The target was an RHS repeat domain-containing protein from Burkholderia.

Target sequence: TSGQLTRYIDCSGKASTWAYDERGQLVQFTDAAGNVTRYRYDAGQLAAIRHADNSEEHFERDAEGRLLTHVDALGRRTA

Starting antibody Fv, with heavy (HC) and light (LC) chains each numbered sequentially: VH: EVQLVESGGGLVQPGGSLRLSCAASGYTSKNYVLHWVRQAPGKGLEWIGGIFPYRGITIFSPKFKGRFTISADTSKNTAYLQMNSLRAEDTAVYYCARVGSLPAFAYWGQGTLVTVSS VL: DIQMTQSPSSLSASVGDRVTITCRASSSDSDLLVHWYQQKPGKAPKLLIYSASNLQSGVPSRFSGSRSGTDFTLTISSLQPEDFATYYCQQSFEGFTFGQGTKVEIK

Predicted starting complex, target first:
Amino acid sequence: TSGQLTRYIDCSGKASTWAYDERGQLVQFTDAAGNVTRYRYDAGQLAAIRHADNSEEHFERDAEGRLLTHVDALGRRTA
Amino acid sequence: EVQLVESGGGLVQPGGSLRLSCAASGYTSKNYVLHWVRQAPGKGLEWIGGIFPYRGITIFSPKFKGRFTISADTSKNTAYLQMNSLRAEDTAVYYCARVGSLPAFAYWGQGTLVTVSS
Amino acid sequence: DIQMTQSPSSLSASVGDRVTITCRASSSDSDLLVHWYQQKPGKAPKLLIYSASNLQSGVPSRFSGSRSGTDFTLTISSLQPEDFATYYCQQSFEGFTFGQGTKVEIK
């Protein structure tokens, strides 16, 4: 019952796909080349991004939802 | 509560340009695709395109690609519709909208009127 | 592109009437998602029904929707004065395409 797809066909005939959770948040984007990016949310805040190469970015937050740490896809940390 | 507020409409001459704004509140705007939909006077609804603000990923109806661009500023929870080379047929109320369940447009702004007239 | 052909383009009805509006999709895909909106003059559209038959929160139960093949139907079981408006169907499976609208007028 969660995660619905919208396909979009551009003027060249190539398709991309957008998938949503039951709140309407974007949880997956597939580009015209078939590369899939996934988004995970925690309490309405972005928590992780999984890229097409299976690398991940992470967002760590306090109890108020404020960003404490961002770990990018190369493992680099920013406070 | 989710609110969407459009602004920036007005009178513009053919060939001119105009940038519309959609200010979002009551939710985390970067997590949601924000869409633009227009309606010419006395006519039906027409989807223009949308943007996922976090990465600036856009999609467009083929009719509008090229003359219109969509951008976003996540620090202001605002999306933009840049319209160039405007024509009389672009006269319309422009709405921003956001999906809810089962990608239906559950949330709409009040609309902003763009009039293209010499 | 998936086209949505809405009929009728307008109708006249009296308070208490049963009203039926139909949209036909150009695609028979079983995953097709079709929604219904009400719009009053000078106002933004309001979502009534999502995914053919699900009633949006806050919408009166006299509104219902159904699907048969490529035909999607909005029904108002007993028309009320506040229901005189224009109604649009819209698919969201492949892009976003609206029907041309049905104006419901007082007889």
């Amino acid at each position: 019952t969660s995660g619905q797809l919208t396909r979009y066909i551009d003027c060249s005939g190539k398709a991309s796909t957008w998938a949503y959770d039951e709140r309407g948040q974007l949880v997956q984007f597939t580009d015209a080349a078939g590369n899939v990016t996934r988004y995970r949310y925690d309490a309405g805040q972005l928590a992780a991004i999984r890229h097409a190469d299976n690398s991940e970015e992470h967002f760590e937050r306090d109890a108020e939802g404020r960003l404490l740490t961002h770990v990018d896809a190369l493992g680099r940390r920013t406070a | 509560e989710v609110q969407l507020v459009e602004s920036g409409g007005g009178l513009v001459q053919p060939g001119g340009s105009l940038r519309l704004s959609c200010a979002a509140s009551g939710y985390t705007s970067k997590n949601y695709v924000l869409h633009w939909v227009r309606q010419a006077p006395g006519k039906g609804l027409e989807w223009i395109g949308g943007i996922f603000p976090y990465r600036g990923i856009t999609i467009f109806s083929p009719k509008f690609k090229g003359r219109f661009t969509i951008s976003a500023d996540t620090s202001k929870n605002t999306a933009y519709l840049q319209m160039n080379s405007l024509r009389a047929e672009d006269t319309a109320v422009y709405y921003c909208a956001r999906v809810g369940s089962l990608p239906a447009f559950a949330y709409w702004g009040q609309g902003t009127l763009v009039t293209v007239s010499s | 592109d998936i086209q949505m052909t809405q009929s009728p383009s307008s109708l006249s009805a009296s308070v208490g009437d049963r009203v039926t509006i139909t949209c036909r999709a150009s695609s028979s895909d079983s995953d097709l998602l079709v929604h219904w909106y009400q719009q009053k003059p000078g106002k933004a559209p309001k979502l009534l029904i999502y995914s053919a038959s699900n009633l949006q929160s806050g919408v009166p139960s006299r509104f219902s929707g159904s699907r048969s093949g490529t035909d999607f139907t909005l029904t108002i079981s007993s028309l009320q004065p506040e229901d005189f408006a224009t109604y649009y169907c819209q698919q969201s499976f492949e892009g976003f395409t609206f029907g041309q609208g049905t104006k419901v007028e007082i007889k």

All structures were generated by a model, and all effects on binding were computed from them rather than measured.

### Candidate 1

Mutating HC asparagine 31 to arginine and HC phenylalanine 52 to tyrosine was strongly disfavored by the calculation, so the starting design remained the parent. Asn31 had hydrogen-bonded to target Gln25 and the Leu26 and Gly44 backbones, while Phe52 lay against target Trp18, Leu26 and Tyr39. The mutant could not be placed reliably. Arginine may have been too long for that polar site, but either mutation could have been responsible.

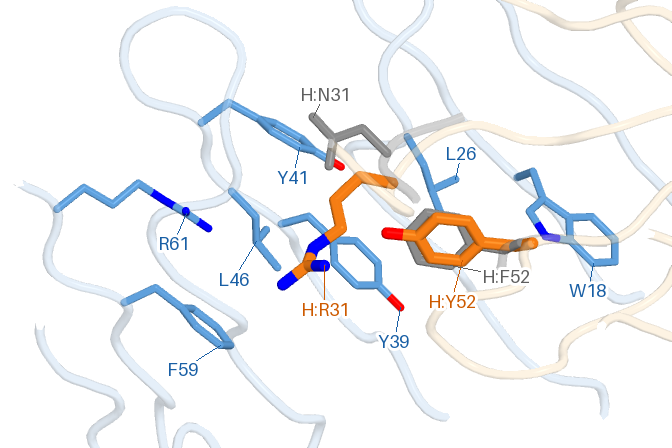
HC asparagine 31 to arginine and phenylalanine 52 to tyrosine (old side chains gray, new orange), with target Trp18, Leu26 and Tyr41 (blue). In every panel, a dashed line is a polar contact in that particular model; only those that persist from model to model count as bonds in the text.

### Candidate 2

Predicted affinity was higher with HC leucine 102 to phenylalanine and LC leucine 33 to glutamine, and both were carried forward. Each leucine had rested against target Gln4. Phe102 kept that contact, perhaps offering the amide a broader, flatter surface, whereas Gln33 had no consistent partner. Elsewhere, HC Arg55 gained packing with target Tyr39, although HC Val99 and Pro103 lost some of theirs.

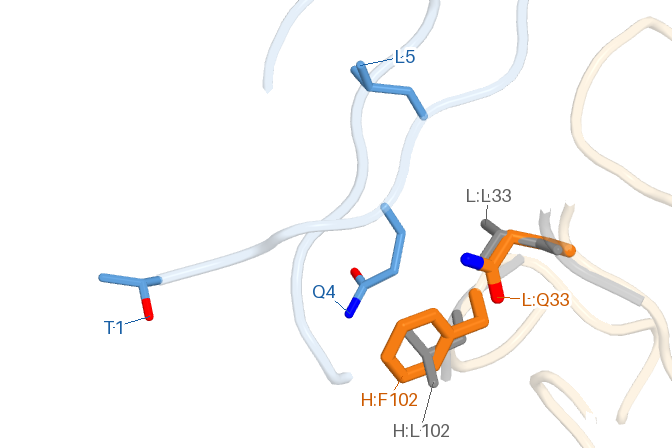
HC leucine 102 to phenylalanine and LC leucine 33 to glutamine, near target Gln4 and Leu5.

### Candidate 3

HC phenylalanine 102 to leucine, with LC phenylalanine 96 to tyrosine, was predicted to destabilize the complex and was dropped. Leu102 still touched target Gln4, and Tyr96 stayed on target Thr6 while adding packing and a hydrogen bond to Tyr8. However, HC Thr28 and Ser101 lost their hydrogen bonds to the target backbone, which may have outweighed the gains.

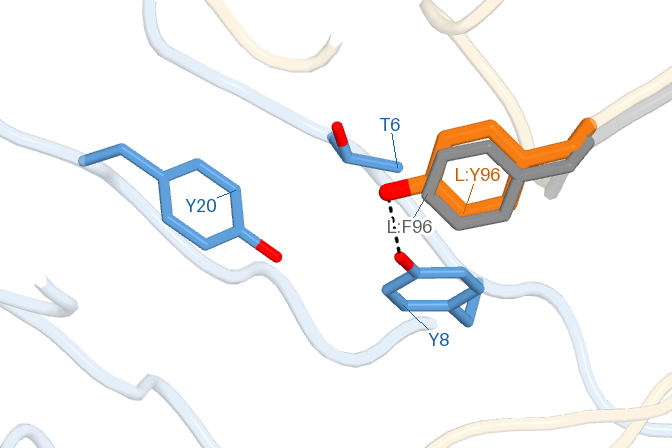
LC phenylalanine 96 to tyrosine, with target Thr6, Tyr8 and Tyr20.

### Candidate 4

With HC phenylalanine 52 to leucine and LC serine 92 to tyrosine, the antibody was far less likely to bind, by the model, and the parent stayed. No dependable structure emerged. Leucine may have underfilled the space beside target Trp18, Leu26 and Tyr39, or tyrosine may have crowded the spot where the Ser92 backbone had bonded to target Thr6.

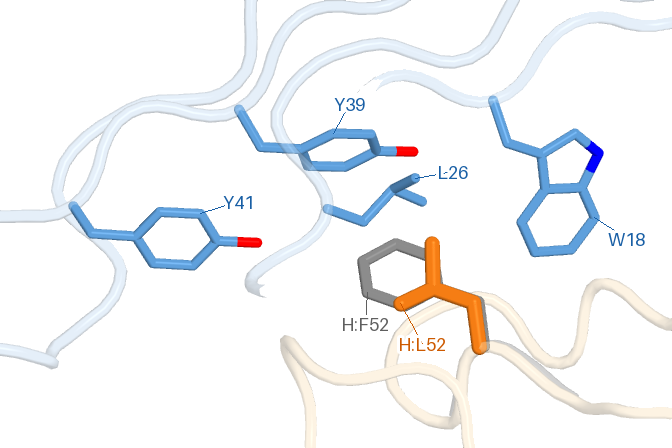
HC phenylalanine 52 to leucine, overlaid on the parent's pose, with target Trp18, Leu26 and Tyr39.

### Candidate 5

LC phenylalanine 93 to asparagine left predicted affinity essentially unchanged and was not kept. The ring's packing against target Arg7 disappeared, but the hydrogen bond between their backbones survived. The backbone was probably what mattered here, though new contacts elsewhere, including HC Lys65 against target Cys11, could have compensated.

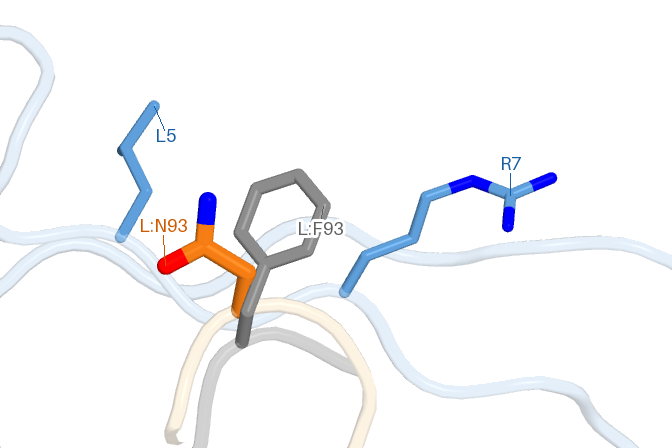
LC phenylalanine 93 to asparagine, beside target Leu5 and Arg7.

### Candidate 6

On its own, HC phenylalanine 102 to leucine lowered predicted affinity, so Phe102 stayed. Both side chains contacted target Gln4, but with leucine, neighboring HC Ser101 lost its hydrogen bond to the target Glu22 backbone, as in candidate 3. This isolated a preference for phenylalanine, whose ring may have helped position the CDR-H3 loop.

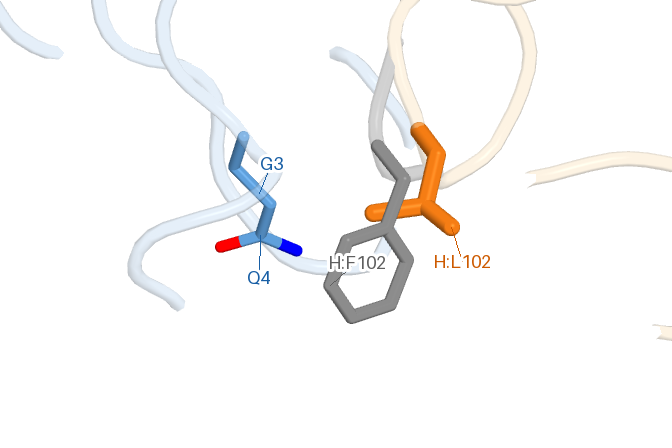
HC phenylalanine 102 to leucine, beside target Gly3 and Gln4.

### Candidate 7

HC valine 99 to glycine and LC glycine 95 to tryptophan were together predicted to stabilize the complex, giving a new parent. Trp95 preserved glycine's backbone bond to target Arg7 and added packing against Tyr8 and Ile9, a hydrophobic surface suited to an indole. Gly99 gave up valine's contact with target Tyr20 and only grazed Arg23 and Gly24.

HC Phe102 also reached target Asp21 and bonded to the Glu22 backbone in place of HC Ser101, while HC Thr28 gained a bond to target Gln45 and LC Ser92 lost its bond to target Thr6. The benefit could have come from the indole, a resettled CDR-H3, or both.

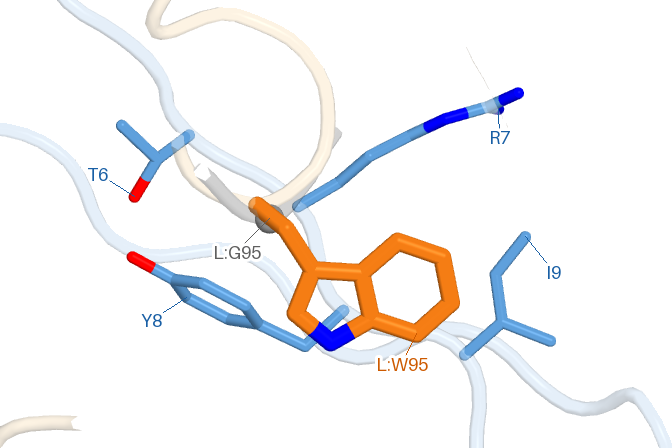
LC glycine 95 to tryptophan, with target Arg7, Tyr8 and Ile9.

### Candidate 8

HC proline 103 to glutamate plus LC glutamate 94 to proline gave much lower predicted affinity and was discarded. Pro103 had sat against target Thr6 and Tyr20, and Glu94 had formed a salt bridge with target Arg7. The new geometry was uncertain, but placing a charge against an aromatic surface and removing an ion pair were both plausible costs.

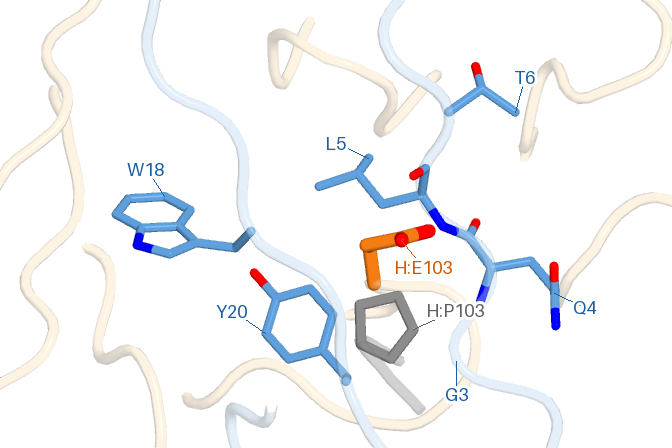
HC proline 103 to glutamate, near target Thr6, Trp18 and Tyr20.

### Candidate 9

Changing HC valine 33 to isoleucine and LC aspartate 31 to proline was heavily disfavored by the calculation, and neither was retained. Val33 had packed against target Trp18, whereas Asp31 had merely brushed target Ser2. With no trustworthy bound structure, crowding by the extra carbon could not be distinguished from distortion of CDR-L1 by proline.

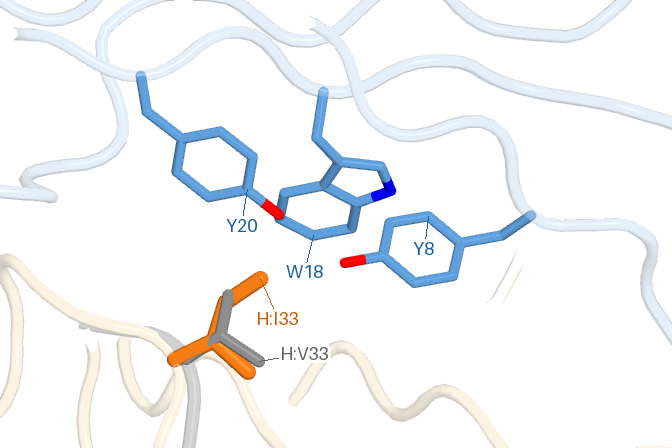
HC valine 33 to isoleucine, among target Tyr8, Trp18 and Tyr20.

### Candidate 10

HC valine 33 to lysine and HC proline 103 to leucine were predicted to destabilize the complex severely, leaving the parent in place. The model found no convincing arrangement. Lysine would have brought a long, charged chain to valine's contact with target Trp18, while losing proline may have loosened the loop over target Thr6 and Tyr20.

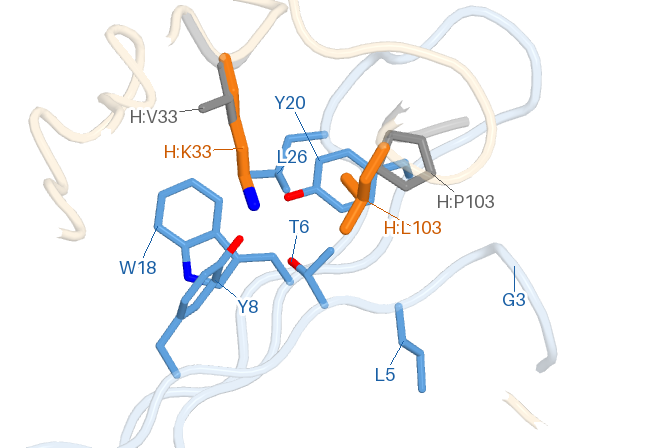
HC valine 33 to lysine and proline 103 to leucine, overlaid on the parent's pose, with target Thr6, Trp18 and Tyr20.

### Candidate 11

HC tyrosine 32 to histidine with HC phenylalanine 102 to glutamine made binding much less likely, by the model, and was rejected. His32 kept tyrosine's packing on target Gly24 and Gln25 and added a bond to the Gly24 backbone. Gln102, however, lost phenylalanine's contacts with target Gly3, Gln4, Asp21 and Glu22, and HC Thr28 lost its hydrogen bonds. The missing phenyl ring seemed the likelier cause, although it was not isolated.

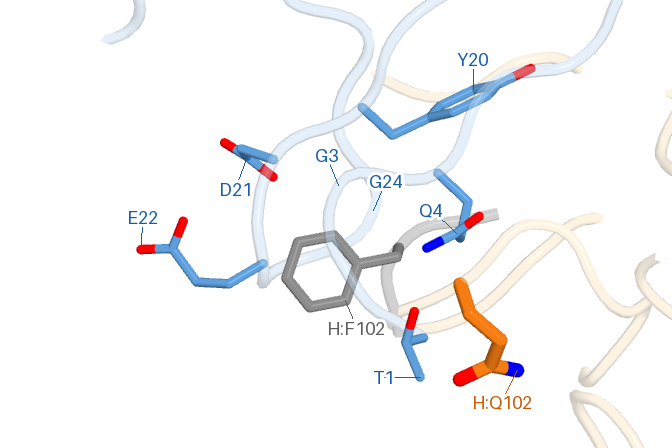
HC phenylalanine 102 to glutamine, with target Gly3, Gln4, Asp21 and Glu22.

### Candidate 12

After LC serine 51 to asparagine and LC phenylalanine 96 to tyrosine, predicted affinity fell sharply, so neither was kept. Position 51 was marginal with either residue. Tyr96 only skimmed the target where phenylalanine had packed against Thr6 and Tyr8, and HC Phe102 lost its hold on target Asp21 and Glu22. Tyr96 had packed well in candidate 3, so its fit may have depended on its neighbors.

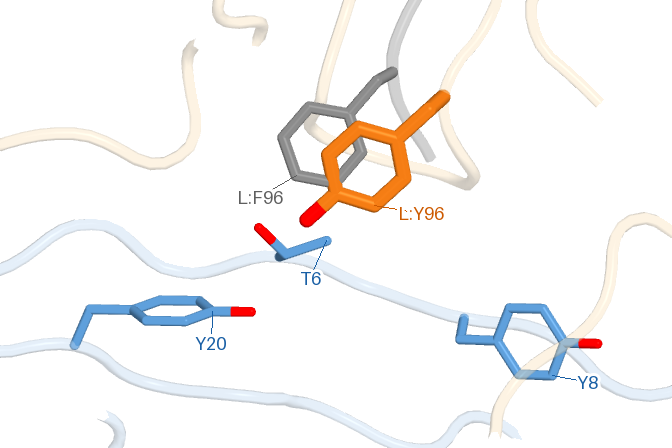
LC phenylalanine 96 to tyrosine, near target Thr6, Tyr8 and Tyr20.

### Candidate 13

The pairing of HC glycine 100 to tyrosine and LC serine 51 to arginine was strongly disfavored by the calculation and set aside. Gly100 had lightly touched target Glu22, Arg23 and Gly24, and Ser51 had grazed target Gly3. No reliable complex was obtained. Sparse contact did not necessarily mean spare room, and either larger side chain may have clashed.

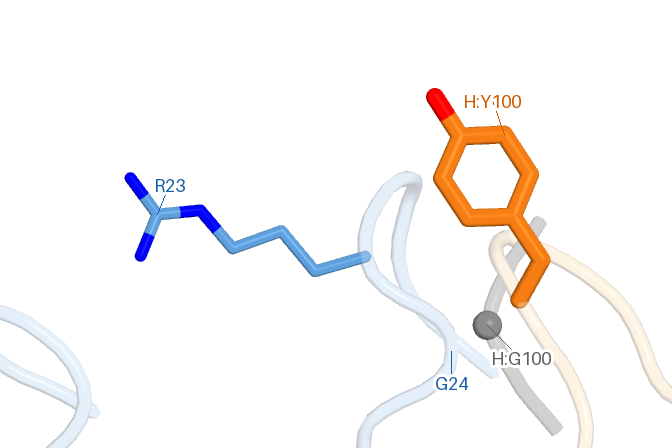
HC glycine 100 to tyrosine, beside target Arg23 and Gly24.

### Candidate 14

Combining HC phenylalanine 52 to tyrosine with LC phenylalanine 93 to aspartate lowered predicted affinity, and the parent stood. Tyr52 retained the ring's packing and added a hydrogen bond to target Tyr41. Asp93 kept its backbone bond and traded packing on target Arg7 for a salt bridge, but LC Glu94 lost its own bridge to that arginine. The carboxylates may have competed, and the new hydroxyl's bond may not have repaid the cost of shedding water.

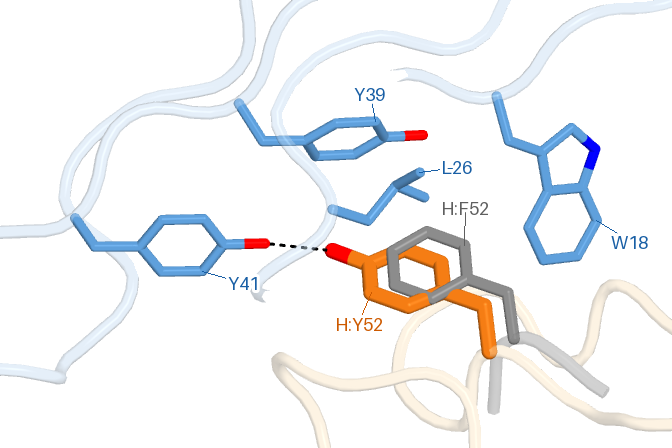
HC phenylalanine 52 to tyrosine, with target Trp18, Leu26, Tyr39 and Tyr41.

### Candidate 15

HC tyrosine 54 to methionine was favored by the calculation and joined the parent. In CDR-H2, tyrosine had contacted target Leu46 and Ile49, whereas methionine lay against Leu46 and Tyr39. A flexible, nonpolar side chain probably followed this hydrophobic patch more closely than a rigid phenol could.

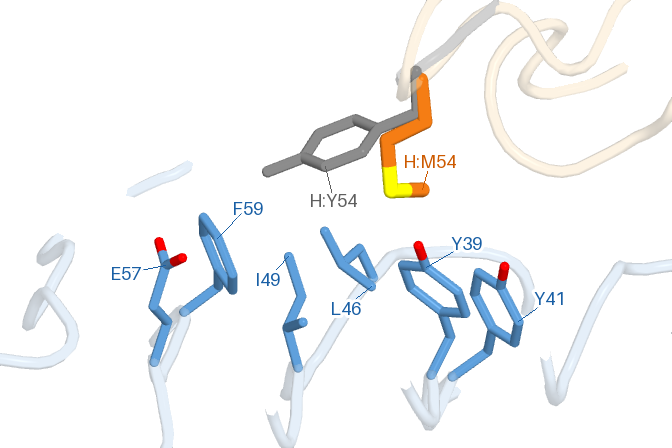
HC tyrosine 54 to methionine, among target Tyr39, Leu46 and Ile49.

### Candidate 16

Mutating HC threonine 28 to leucine and HC valine 33 to asparagine was predicted to destabilize the complex greatly, and both were dropped. The mutant's placement was unresolved. Leucine lacked the hydroxyl for threonine's bonds to target Gln45 and the Gly44 backbone, and polar asparagine was probably a poorer partner than valine for target Trp18.

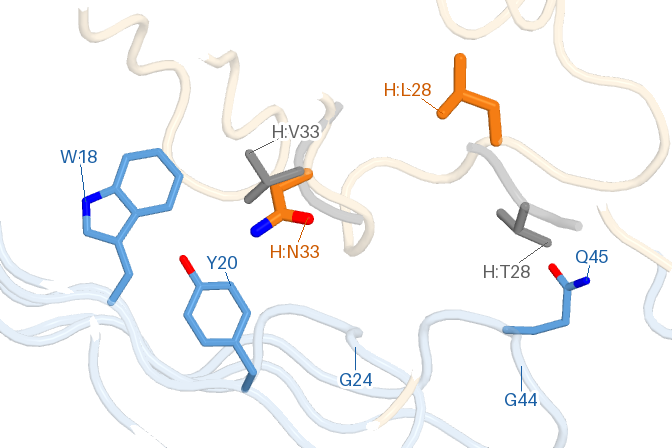
HC threonine 28 to leucine and valine 33 to asparagine, overlaid on the parent's pose, with target Trp18, Gly44 and Gln45.

### What the predictions favored

Candidate 15 was the best overall, with far higher predicted affinity than the start. It had acquired HC Met54, Gly99 and Phe102, and LC Gln33 and Trp95.

Final sequence: VH: EVQLVESGGGLVQPGGSLRLSCAASGYTSKNYVLHWVRQAPGKGLEWIGGIFPMRGITIFSPKFKGRFTISADTSKNTAYLQMNSLRAEDTAVYYCARGGSFPAFAYWGQGTLVTVSS VL: DIQMTQSPSSLSASVGDRVTITCRASSSDSDLQVHWYQQKPGKAPKLLIYSASNLQSGVPSRFSGSRSGTDFTLTISSLQPEDFATYYCQQSFEWFTFGQGTKVEIK

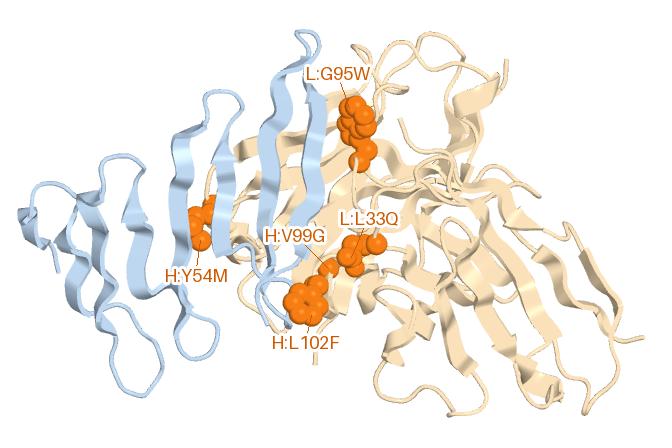
The final complex, with the target pale blue, the antibody pale orange and side chains differing from the start as orange spheres.

The predictions favored hydrophobic packing framed by hydrogen bonds to the target backbone. The clearest preferences were an aromatic ring at HC 102, against target Gly3, Gln4, Asp21 and Glu22, and flexible methionine at HC 54, against target Tyr39 and Leu46. LC Trp95, covering target Tyr8 and Ile9, was favored jointly with HC Gly99.

The best models also kept compact, nonpolar HC Val33 and Pro103 against target Trp18 and Tyr20, respectively, and plain phenyl rings at HC 52 and LC 96. Short polar side chains at HC 28 and 31 bonded around target Gln25, Gly44 and Gln45, while LC Glu94 and the adjacent backbone held target Arg7.

Disfavored candidates disturbed those residues, enlarged HC Gly100 and LC Ser51, put proline into LC loops, or added an acid beside LC Glu94. All came as paired mutations, so individual blame remained uncertain. An extra hydrogen bond or salt bridge did not ensure higher predicted affinity when existing contacts were lost along the way.